Engineer: The target is a STAS/SEC14 domain-containing protein from unclassified Sphingomonas, and the binder is a nanobody. Each chain is numbered sequentially.
Target sequence: MSDTTQKFTVRYDAGSRTLHWRMAGFWNPEDVTAFALAMRAAVEPLGDPTPQMRGLCDSRDFPVQSAEVAQALGHLNRMIQSVRRGPTAIVVGSMMNKLQAERALQSPNLRVFLDMEEARAWLDQHALQ
Starting nanobody: QVQLQESGGGLVQAGGSLRLSCAASERTFSDYSVGWFRQGPGKEREFAAAITGGLNIAYYADSVKGRFTISRDNDKNTVYLQMNSLKPDDTAVYYCAASSKDPLFIINKERGYDYWGQGTQVTVSS

Computed backbone of the complex, before any changes:
């Protein structure tokens, strides 16, 4: 298994007003906590999130997770949704991952894609409104 | 409707410790995010620490990191703020606040919280 692969990265791109994050590998619940802290840290300098902040997640290397981790990610999504945000696109590596993500991350502003370019196109369409 | 009751305040010498408690009337309090805010003499109210519902992720203001620890006891429906190495600048009224929403991105802002206690005075003498 990759010994140099980070389980996640998070960065904010001010030019596009997009929060980018990547998720990879099998997680334990502590990884969800660390990820939540990283997401908070990336947006803290911005003050309050706004509807114009977009999200793009690369989870193509993020396999189907245990039920415990999937539940924890659902809690994190609810925490994020307590503050209204712009559109969020999640790119996954397989149809199975798409189904799991759609069950766990039910949100009107969030869509799951198998293709990164489709995700970017969808985000661009919503950003122009 | 959540009723919050702070306790544990008092007078303590610099370098000492106190533990504040925030008890709630609501049995599902474990699902609430809880924050501690404080207001010193002549100052605006400011964030000190918070713990999220569900995941129990703790957040601290820079001024208290390493000295304060927030924790939750779900069996007692209570959130604690352990305050160690207290300084005179920690003198304030400490308020417990709660939210049924999980305000991750605004957990350090008053507007993230719907319910507020009455406050408990902490005084740290030189």
């Amino acid at each position: 298994m990759s010994d140099t692969t980070q389980k996640f990265t998070v960065r904010y791109d001010a030019g596009s007003r997009t929060l980018h994050w990547r998720m990879a590998g099998f997680w334990n619940p502590e990884d969800v906590t660390a990820f939540a802290l990283a997401m908070r840290a990336a947006v803290e300098p911005l003050g309050d999130p706004t509807p114009q902040m977009r999200g793009l997640c690369d989870s193509r290397d993020f396999p189907v997770q245990s039920a415990e981790v999937a539940q924890a990610l659902g809690h994190l999504n609810r925490m994020i949704q307590s503050v209204r945000r712009g559109p969020t696109a999640i790119v996954v590596g397989s149809m199975m991952n798409k189904l799991q993500a759609e069950r766990a991350l039910q949100s009107p502003n969030l869509r799951v894609f198998l293709d990164m370019e489709e995700a970017r196109a969808w985000l661009d369409q919503h950003a122009l409104q | 409707q959540v009723q919050l009751q702070e306790s544990g305040g008092g007078l303590v010498q610099a370098g000492g410790s106190l533990r504040l408690s925030c008890a709630a009337s609501e049995r599902t309090f474990s699902d609430y995010s809880v924050g501690w805010f404080r207001q010193g003499p002549g100052k605006e109210r400011e964030f000190a620490a918070a713990i999220t519902g569900g995941l129990n992720i703790a957040y601290y203001a820079d001024s208290v990191k390493g000295r304060f620890t927030i924790s939750r006891d779900n069996d007692k429906n209570t959130v604690y703020l352990q305050m160690n190495s207290l300084k005179p600048d920690d003198t304030a009224v400490y308020y417990c606040a709660a939210s049924s929403k999980d305000p991750l991105f605004i957990i350090n802002k008053e507007r993230g919280y719907d319910y507020w206690g009455q406050g408990t005075q902490v005084t740290v003498s030189s």
Every structure and outcome discussed here is computed, not measured, so all talk of binding is prediction.

Engineer: The first round's edit is Phe105Tyr, in CDR3. How would you classify its effect on affinity: enhancing, neutral or detrimental?

Analyst: Neutral, by prediction, so the reference stays as it is. Phe105 packs on target Met39, Arg40, Val43, Pro49, Ile80 and Val83. Tyr105 keeps Arg40, Val43, Ile80 and Val83, gives up Met39 and Pro49, and adds a hydrogen bond from its backbone to Arg40. The likely reason for the tie is that the aromatic ring, which does most of the packing, is still there.

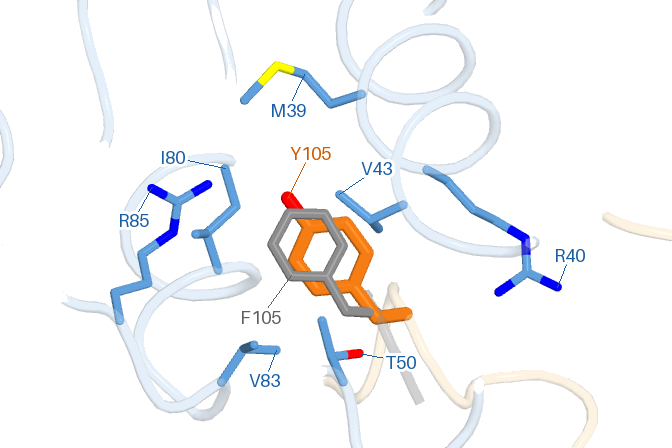
Phe105Tyr beside target Arg40, Val43, Ile80 and Val83, with the old side chain in gray, the new one in orange and the target's residues in blue. In every panel, a dashed line is a polar contact in that particular model; the discussion ignores those that don't recur across predictions.

Engineer: Next is Leu55Pro, in CDR2. Does it help or hurt?

Analyst: It hurts, the predictions say, and the reference is unchanged. Leu55 packs on target Ala72, His75 and Met79. With proline the modelled binding position is uncertain, so its new contacts can't be read. Proline is rigid and lacks leucine's branched, flexible chain, so it probably fills this greasy spot less well.

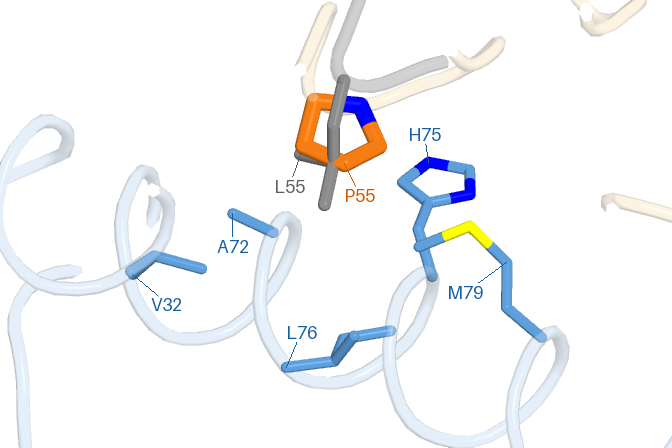
Leu55Pro beside target Val32, Ala72, His75, Leu76 and Met79.

Engineer: This round combines Phe105Met + Ile107Tyr + Asn108His, all in CDR3. Your verdict: tighter, looser or the same?

Analyst: Looser, as predicted; the reference holds. Before the edits, Phe105 has its broad packing, Ile107 only grazes target Arg40, and Asn108 hydrogen-bonds to Arg40. The combined variant has no reliable modelled placement. Losing the ring at 105 and the amide at 108 may both matter, but the round can't separate them.

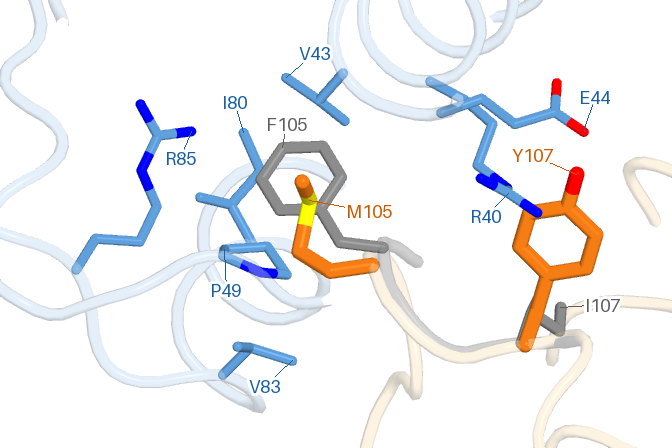
Phe105Met and Ile107Tyr laid onto the earlier design's pose, near target Arg40, Val43, Glu44, Ile80 and Val83.

Engineer: Back to CDR2 with Leu55Val. Enhancing, neutral or detrimental?

Analyst: Detrimental, in the predictions, and not adopted. Leu55 again starts out on Ala72, His75 and Met79, and the valine variant can't be placed with confidence. Valine is just as greasy but one carbon shorter, so reach is the likely shortfall.

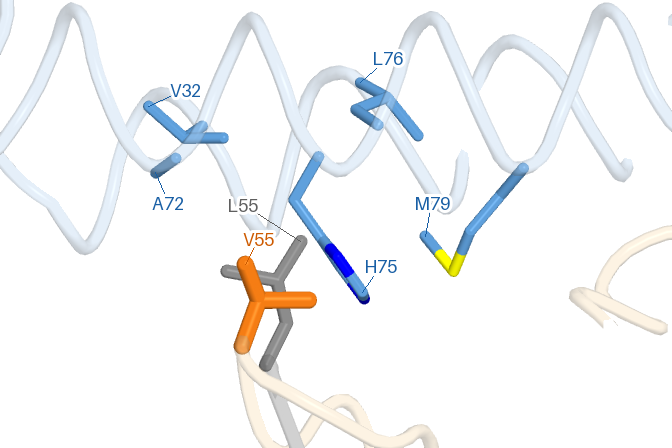
Leu55Val beside target Val32, Ala72, His75, Leu76 and Met79.

Engineer: Three CDR3 edits now: Asp102Ser + Leu104Phe + Ile106Asp. Do they help or hurt?

Analyst: Neither, by prediction; the reference stays. Ser102 keeps what Asp102 had, packing on Met79 and a backbone hydrogen bond to Ser82. Phe104 packs on Ala36, Arg40, Met79 and Ile80, where Leu104 had Arg40 and Met79 plus a backbone hydrogen bond to Arg40. Ile106 packs on Val83, while Asp106 sits near the target's Asp48, a like charge. Phe105 also loses Met39. Gains at 104 may offset losses elsewhere, though the combination can't prove it.

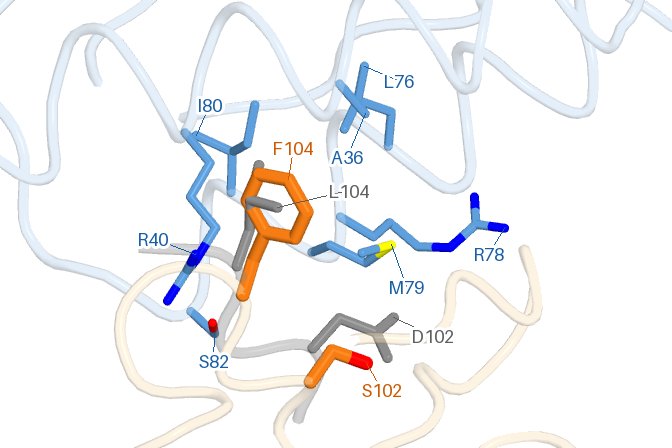
Leu104Phe and Asp102Ser near target Ala36, Arg40, Met79, Ile80 and Ser82.

Engineer: Asp102Met goes in alone. Tighter, looser or the same?

Analyst: The same, as modelled, so nothing is carried forward. Asp102 packs on Met79 and its backbone hydrogen-bonds to Ser82; Met102 only brushes those two residues. The contacts look weaker yet the ranking doesn't move, which suggests that position 102 contributes little.

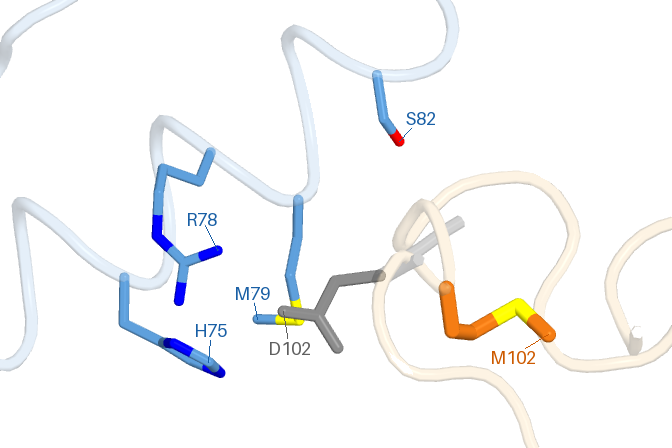
Asp102Met near target His75, Arg78, Met79 and Ser82.

Engineer: This round spans two loops: Gly54Ser in CDR2 + Pro103Leu + Leu104Pro in CDR3. How do you classify it?

Analyst: Detrimental, on the computed ranking, and the reference remains. Gly54 lightly touches His75, Pro103 lightly touches Ser82, and Leu104 packs on Arg40 and Met79 with a backbone hydrogen bond to Arg40. The variant's pose is too unsure to give new contacts. Leu104 has the most to lose, and proline is a smaller greasy group there, but the blame can't be assigned.

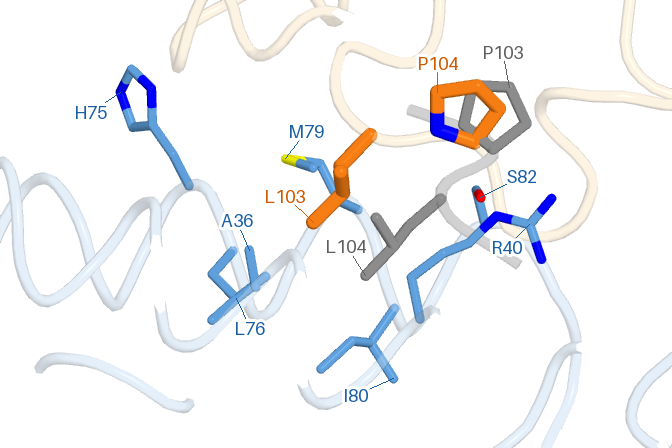
Leu104Pro and Pro103Leu laid onto the earlier design's pose, near target Ala36, Arg40, Met79, Ile80 and Ser82.

Engineer: Now Leu55Val + Tyr59Asn in CDR2, with Lys101Asp in CDR3. Help or hurt?

Analyst: They hurt, by prediction, and are dropped. Leu55 has its usual packing, Tyr59 packs on Leu37 and Arg40, and Lys101 just reaches Ser82. No dependable pose emerges for the variant. Leu55Val already ranks worse alone; swapping tyrosine's ring for a small polar group may add to the cost.

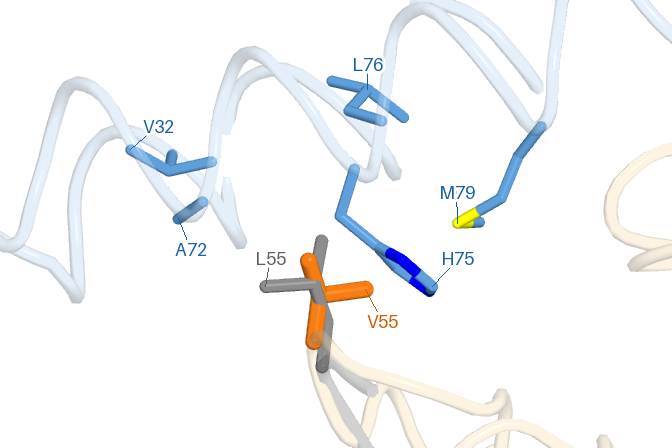
Leu55Val beside target Val32, Ala72, His75, Leu76 and Met79.

Engineer: The next edits are Ser33Ala in CDR1 + Ala58Thr in CDR2 + Gly112Asp in CDR3. Your verdict?

Analyst: Tighter, the predictions say, and all three join the reference. None of the original residues holds a steady target contact. Afterwards, the backbone of Thr58 hydrogen-bonds to Arg40 and Leu55 also packs on Val32. But Tyr59 loses Leu37, and the backbone hydrogen bonds of Asp102 to Ser82 and Leu104 to Arg40 disappear. The contacts don't explain the gain, and no single edit can claim it.

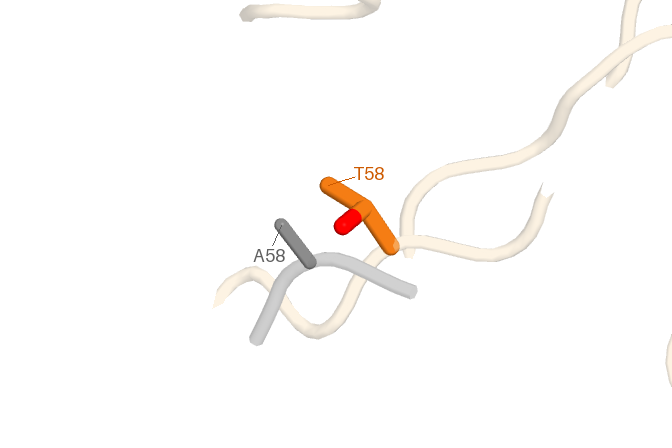
Ala58Thr, with no target residue close enough to be drawn.

Engineer: On that new reference, Lys101Ser in CDR3. Enhancing, neutral or detrimental?

Analyst: Enhancing, as predicted, and it is carried forward. Lys101 skims Arg78 and Ser82; Ser101 skims only Arg78. Elsewhere, Phe105 gains packing on Glu44, and the backbone of Ile106 gains a hydrogen bond to Glu44. Removing a positive charge near the target's positive Arg78 plausibly helps.

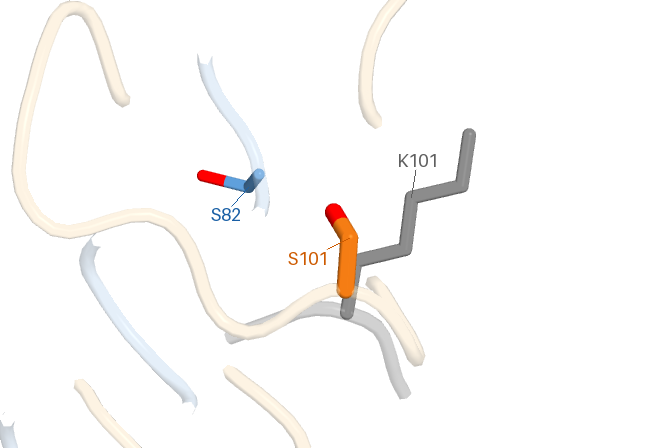
Lys101Ser near target Ser82.

Engineer: Gly54Lys in CDR2 + Ser101Lys + Arg111Lys in CDR3. Do these help or hurt?

Analyst: They hurt badly, in the predictions; the reference keeps Gly54, Ser101 and Arg111. Lys54 packs on His75, where glycine made only light contact with His75 and Met79. Lys101 grazes Ser82. Arg111 has a salt bridge with Asp48, and Lys111 has no steady contact. Both new Glu44 contacts, from Phe105 and Ile106, vanish too. Losing the charge pairing at Asp48 is a likely part of the cost, in a round that mixes three edits.

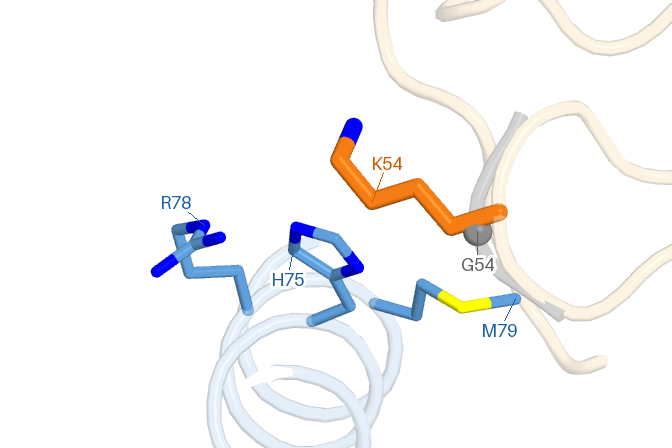
Gly54Lys near target His75, Arg78 and Met79.

Engineer: Gly54Lys again, now with Leu104Phe + Glu110Ala in CDR3. Tighter, looser or the same?

Analyst: Much looser, by prediction, and rejected. In the reference, Leu104 packs on Ala36, Met79 and Ile80 and shares a backbone-to-backbone hydrogen bond with Met79. Gly54 touches its neighbors lightly and Glu110 has no steady contact. The variant's pose is unclear, so the contacts don't say which edit does the damage.

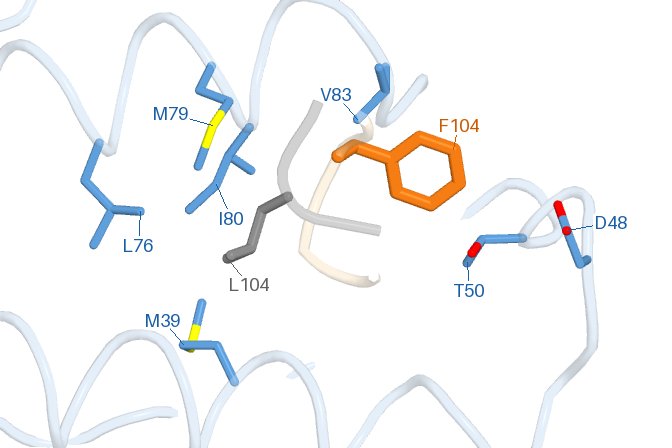
Leu104Phe near target Met39, Leu76, Met79, Ile80 and Val83.

Engineer: Ile57Leu in CDR2 + Ile106Lys + Arg111Lys in CDR3. How do you classify this one?

Analyst: Enhancing, on the predicted ranking, and all three edits enter the reference. Leu57 packs on Leu37 just as Ile57 did. Lys106 keeps the backbone hydrogen bond to Glu44 and the packing on Asp48, and its side chain adds hydrogen bonds to the backbones of Glu44 and Gly47. Lys111 preserves the salt bridge with Asp48, while Phe105 gives up Glu44. A positive side chain at 106 suits this acidic corner, a probable contributor though not an isolated one.

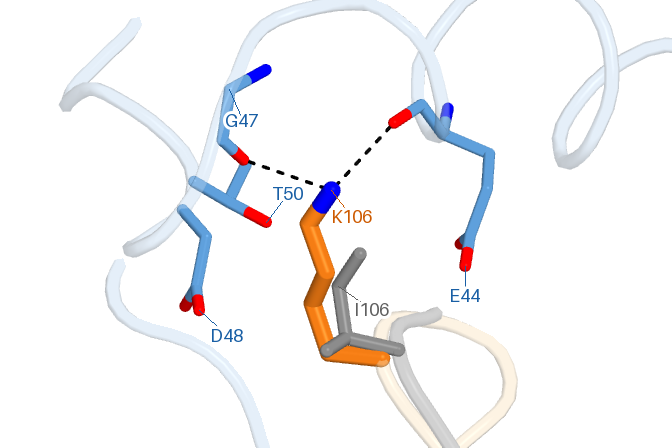
Ile106Lys near target Glu44, Gly47, Asp48 and Thr50.

Engineer: Leu55Phe in CDR2 + Leu104Phe + Phe105Val in CDR3. Help or hurt?

Analyst: They hurt, by a large predicted margin, and the reference stands. Phe55 adds Thr33 and Ala36 to leucine's contacts, and Phe104 adds Met39 and Leu76 but loses the backbone pairing with Met79. Val105 drops Arg40 and Ile80. Lys106 loses its hydrogen bonds from its backbone to Glu44 and from its side chain to Gly47, and Lys111 loses its salt bridge. The bulkier rings may shift the loops away from the acidic corner.

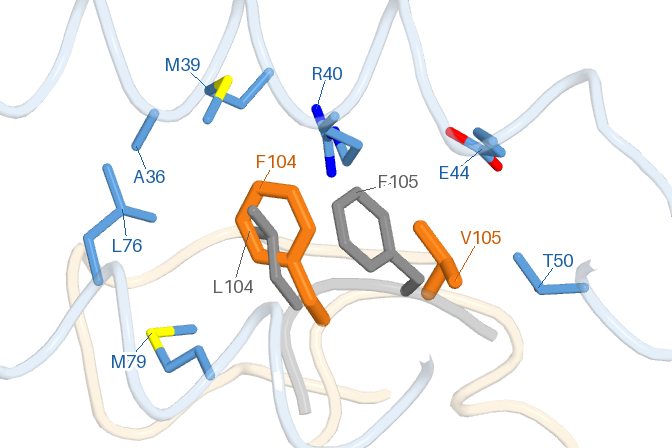
Leu104Phe and Phe105Val near target Met39, Arg40, Glu44, Leu76 and Met79.

Engineer: Thr58Lys in CDR2 + Leu104Phe + Phe105Tyr in CDR3. Your verdict?

Analyst: Far looser, as modelled; none is kept. Thr58 grazes Arg40, and Lys58 has no steady contact. Phe104 packs on Met39, Arg40 and Met79 but loses Ile80 and the backbone pairing. Tyr105 gains hydrogen bonds to Thr50, yet Lys106 loses the same two hydrogen bonds as in the previous round, and Lys109 loses its salt bridge with Asp48. Those polar losses probably outweigh the gains.

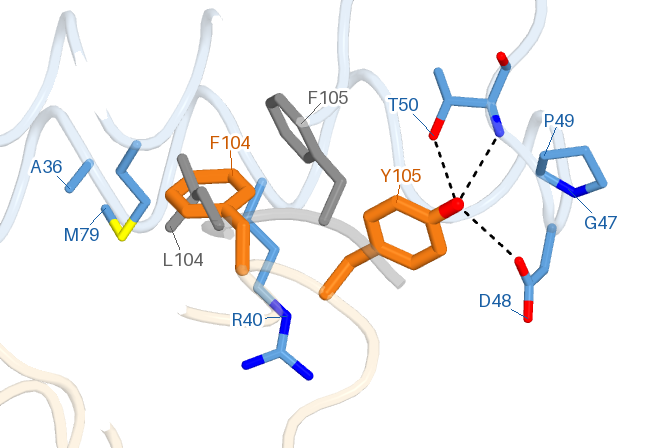
Phe105Tyr and Leu104Phe near target Arg40, Asp48, Pro49, Thr50 and Met79.

Engineer: A single CDR2 edit, Gly54Leu. Enhancing, neutral or detrimental?

Analyst: Strongly detrimental, by prediction, so Gly54 stays. Leu54 packs on His75, Leu76 and Met79, where glycine made only light contact, and Asp102 gains a hydrogen bond to His75. In exchange, Leu55 loses Val32 and Leu76, and Lys106 no longer packs on Asp48. The added bulk likely displaces Leu55 from its better fit.

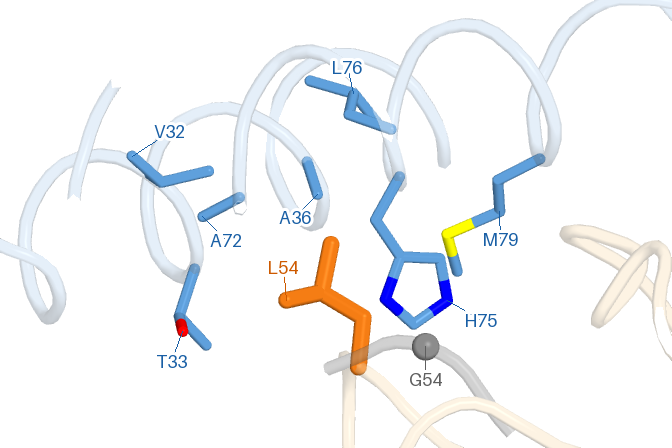
Gly54Leu near target Val32, Ala72, His75, Leu76 and Met79.

Engineer: Which design is the overall best, and how does it compare with the start?

Analyst: It is the reference from the Ile57Leu + Ile106Lys + Arg111Lys round, which also carries Ser33Ala, Ala58Thr, Gly112Asp and Lys101Ser. It is predicted to bind far better than the start, with a confident modelled interface.
Final nanobody: QVQLQESGGGLVQAGGSLRLSCAASERTFSDYAVGWFRQGPGKEREFAAAITGGLNLTYYADSVKGRFTISRDNDKNTVYLQMNSLKPDDTAVYYCAASSSDPLFKINKEKDYDYWGQGTQVTVSS

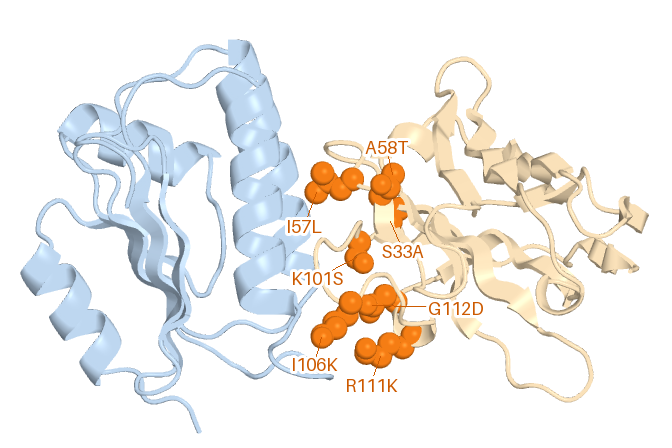
The whole final complex, with the target in pale blue, the binder in pale orange and the side chains that differ from the start as orange spheres.

Engineer: So what does this target want from a binder?

Analyst: The predictions favor a greasy center flanked by positive charge. At 55 they favor leucine, packed on Val32, Ala72, Leu76 and Met79: proline and valine each rank worse alone, and phenylalanine fails in a combination. Next to it, keep Gly54. Leucine there is costly alone, and serine and lysine appear only in losing combinations.

In CDR3, Leu104 covers Arg40, Met79 and Ile80. Phenylalanine there ties in one early combination and falls far behind in later ones, so it is a risk rather than a proven fault. Position 105 favors an aromatic ring over Arg40, Val43, Ile80 and Val83. Tyrosine matches phenylalanine alone in the starting design, while methionine and valine appear only in losing mixtures.

Around Asp48 and Glu44, the predictions favor lysines at 106, 109 and 111, though no round isolates any of them. Near Arg78, serine at 101 is favored over lysine. Leu57 on Leu37 and Tyr59 on Arg40 complete the CDR2 side, while 102 tolerates change. Above all, avoid judging an edit by its own new contacts: Leu54 gains several, yet the predicted interface is much weaker.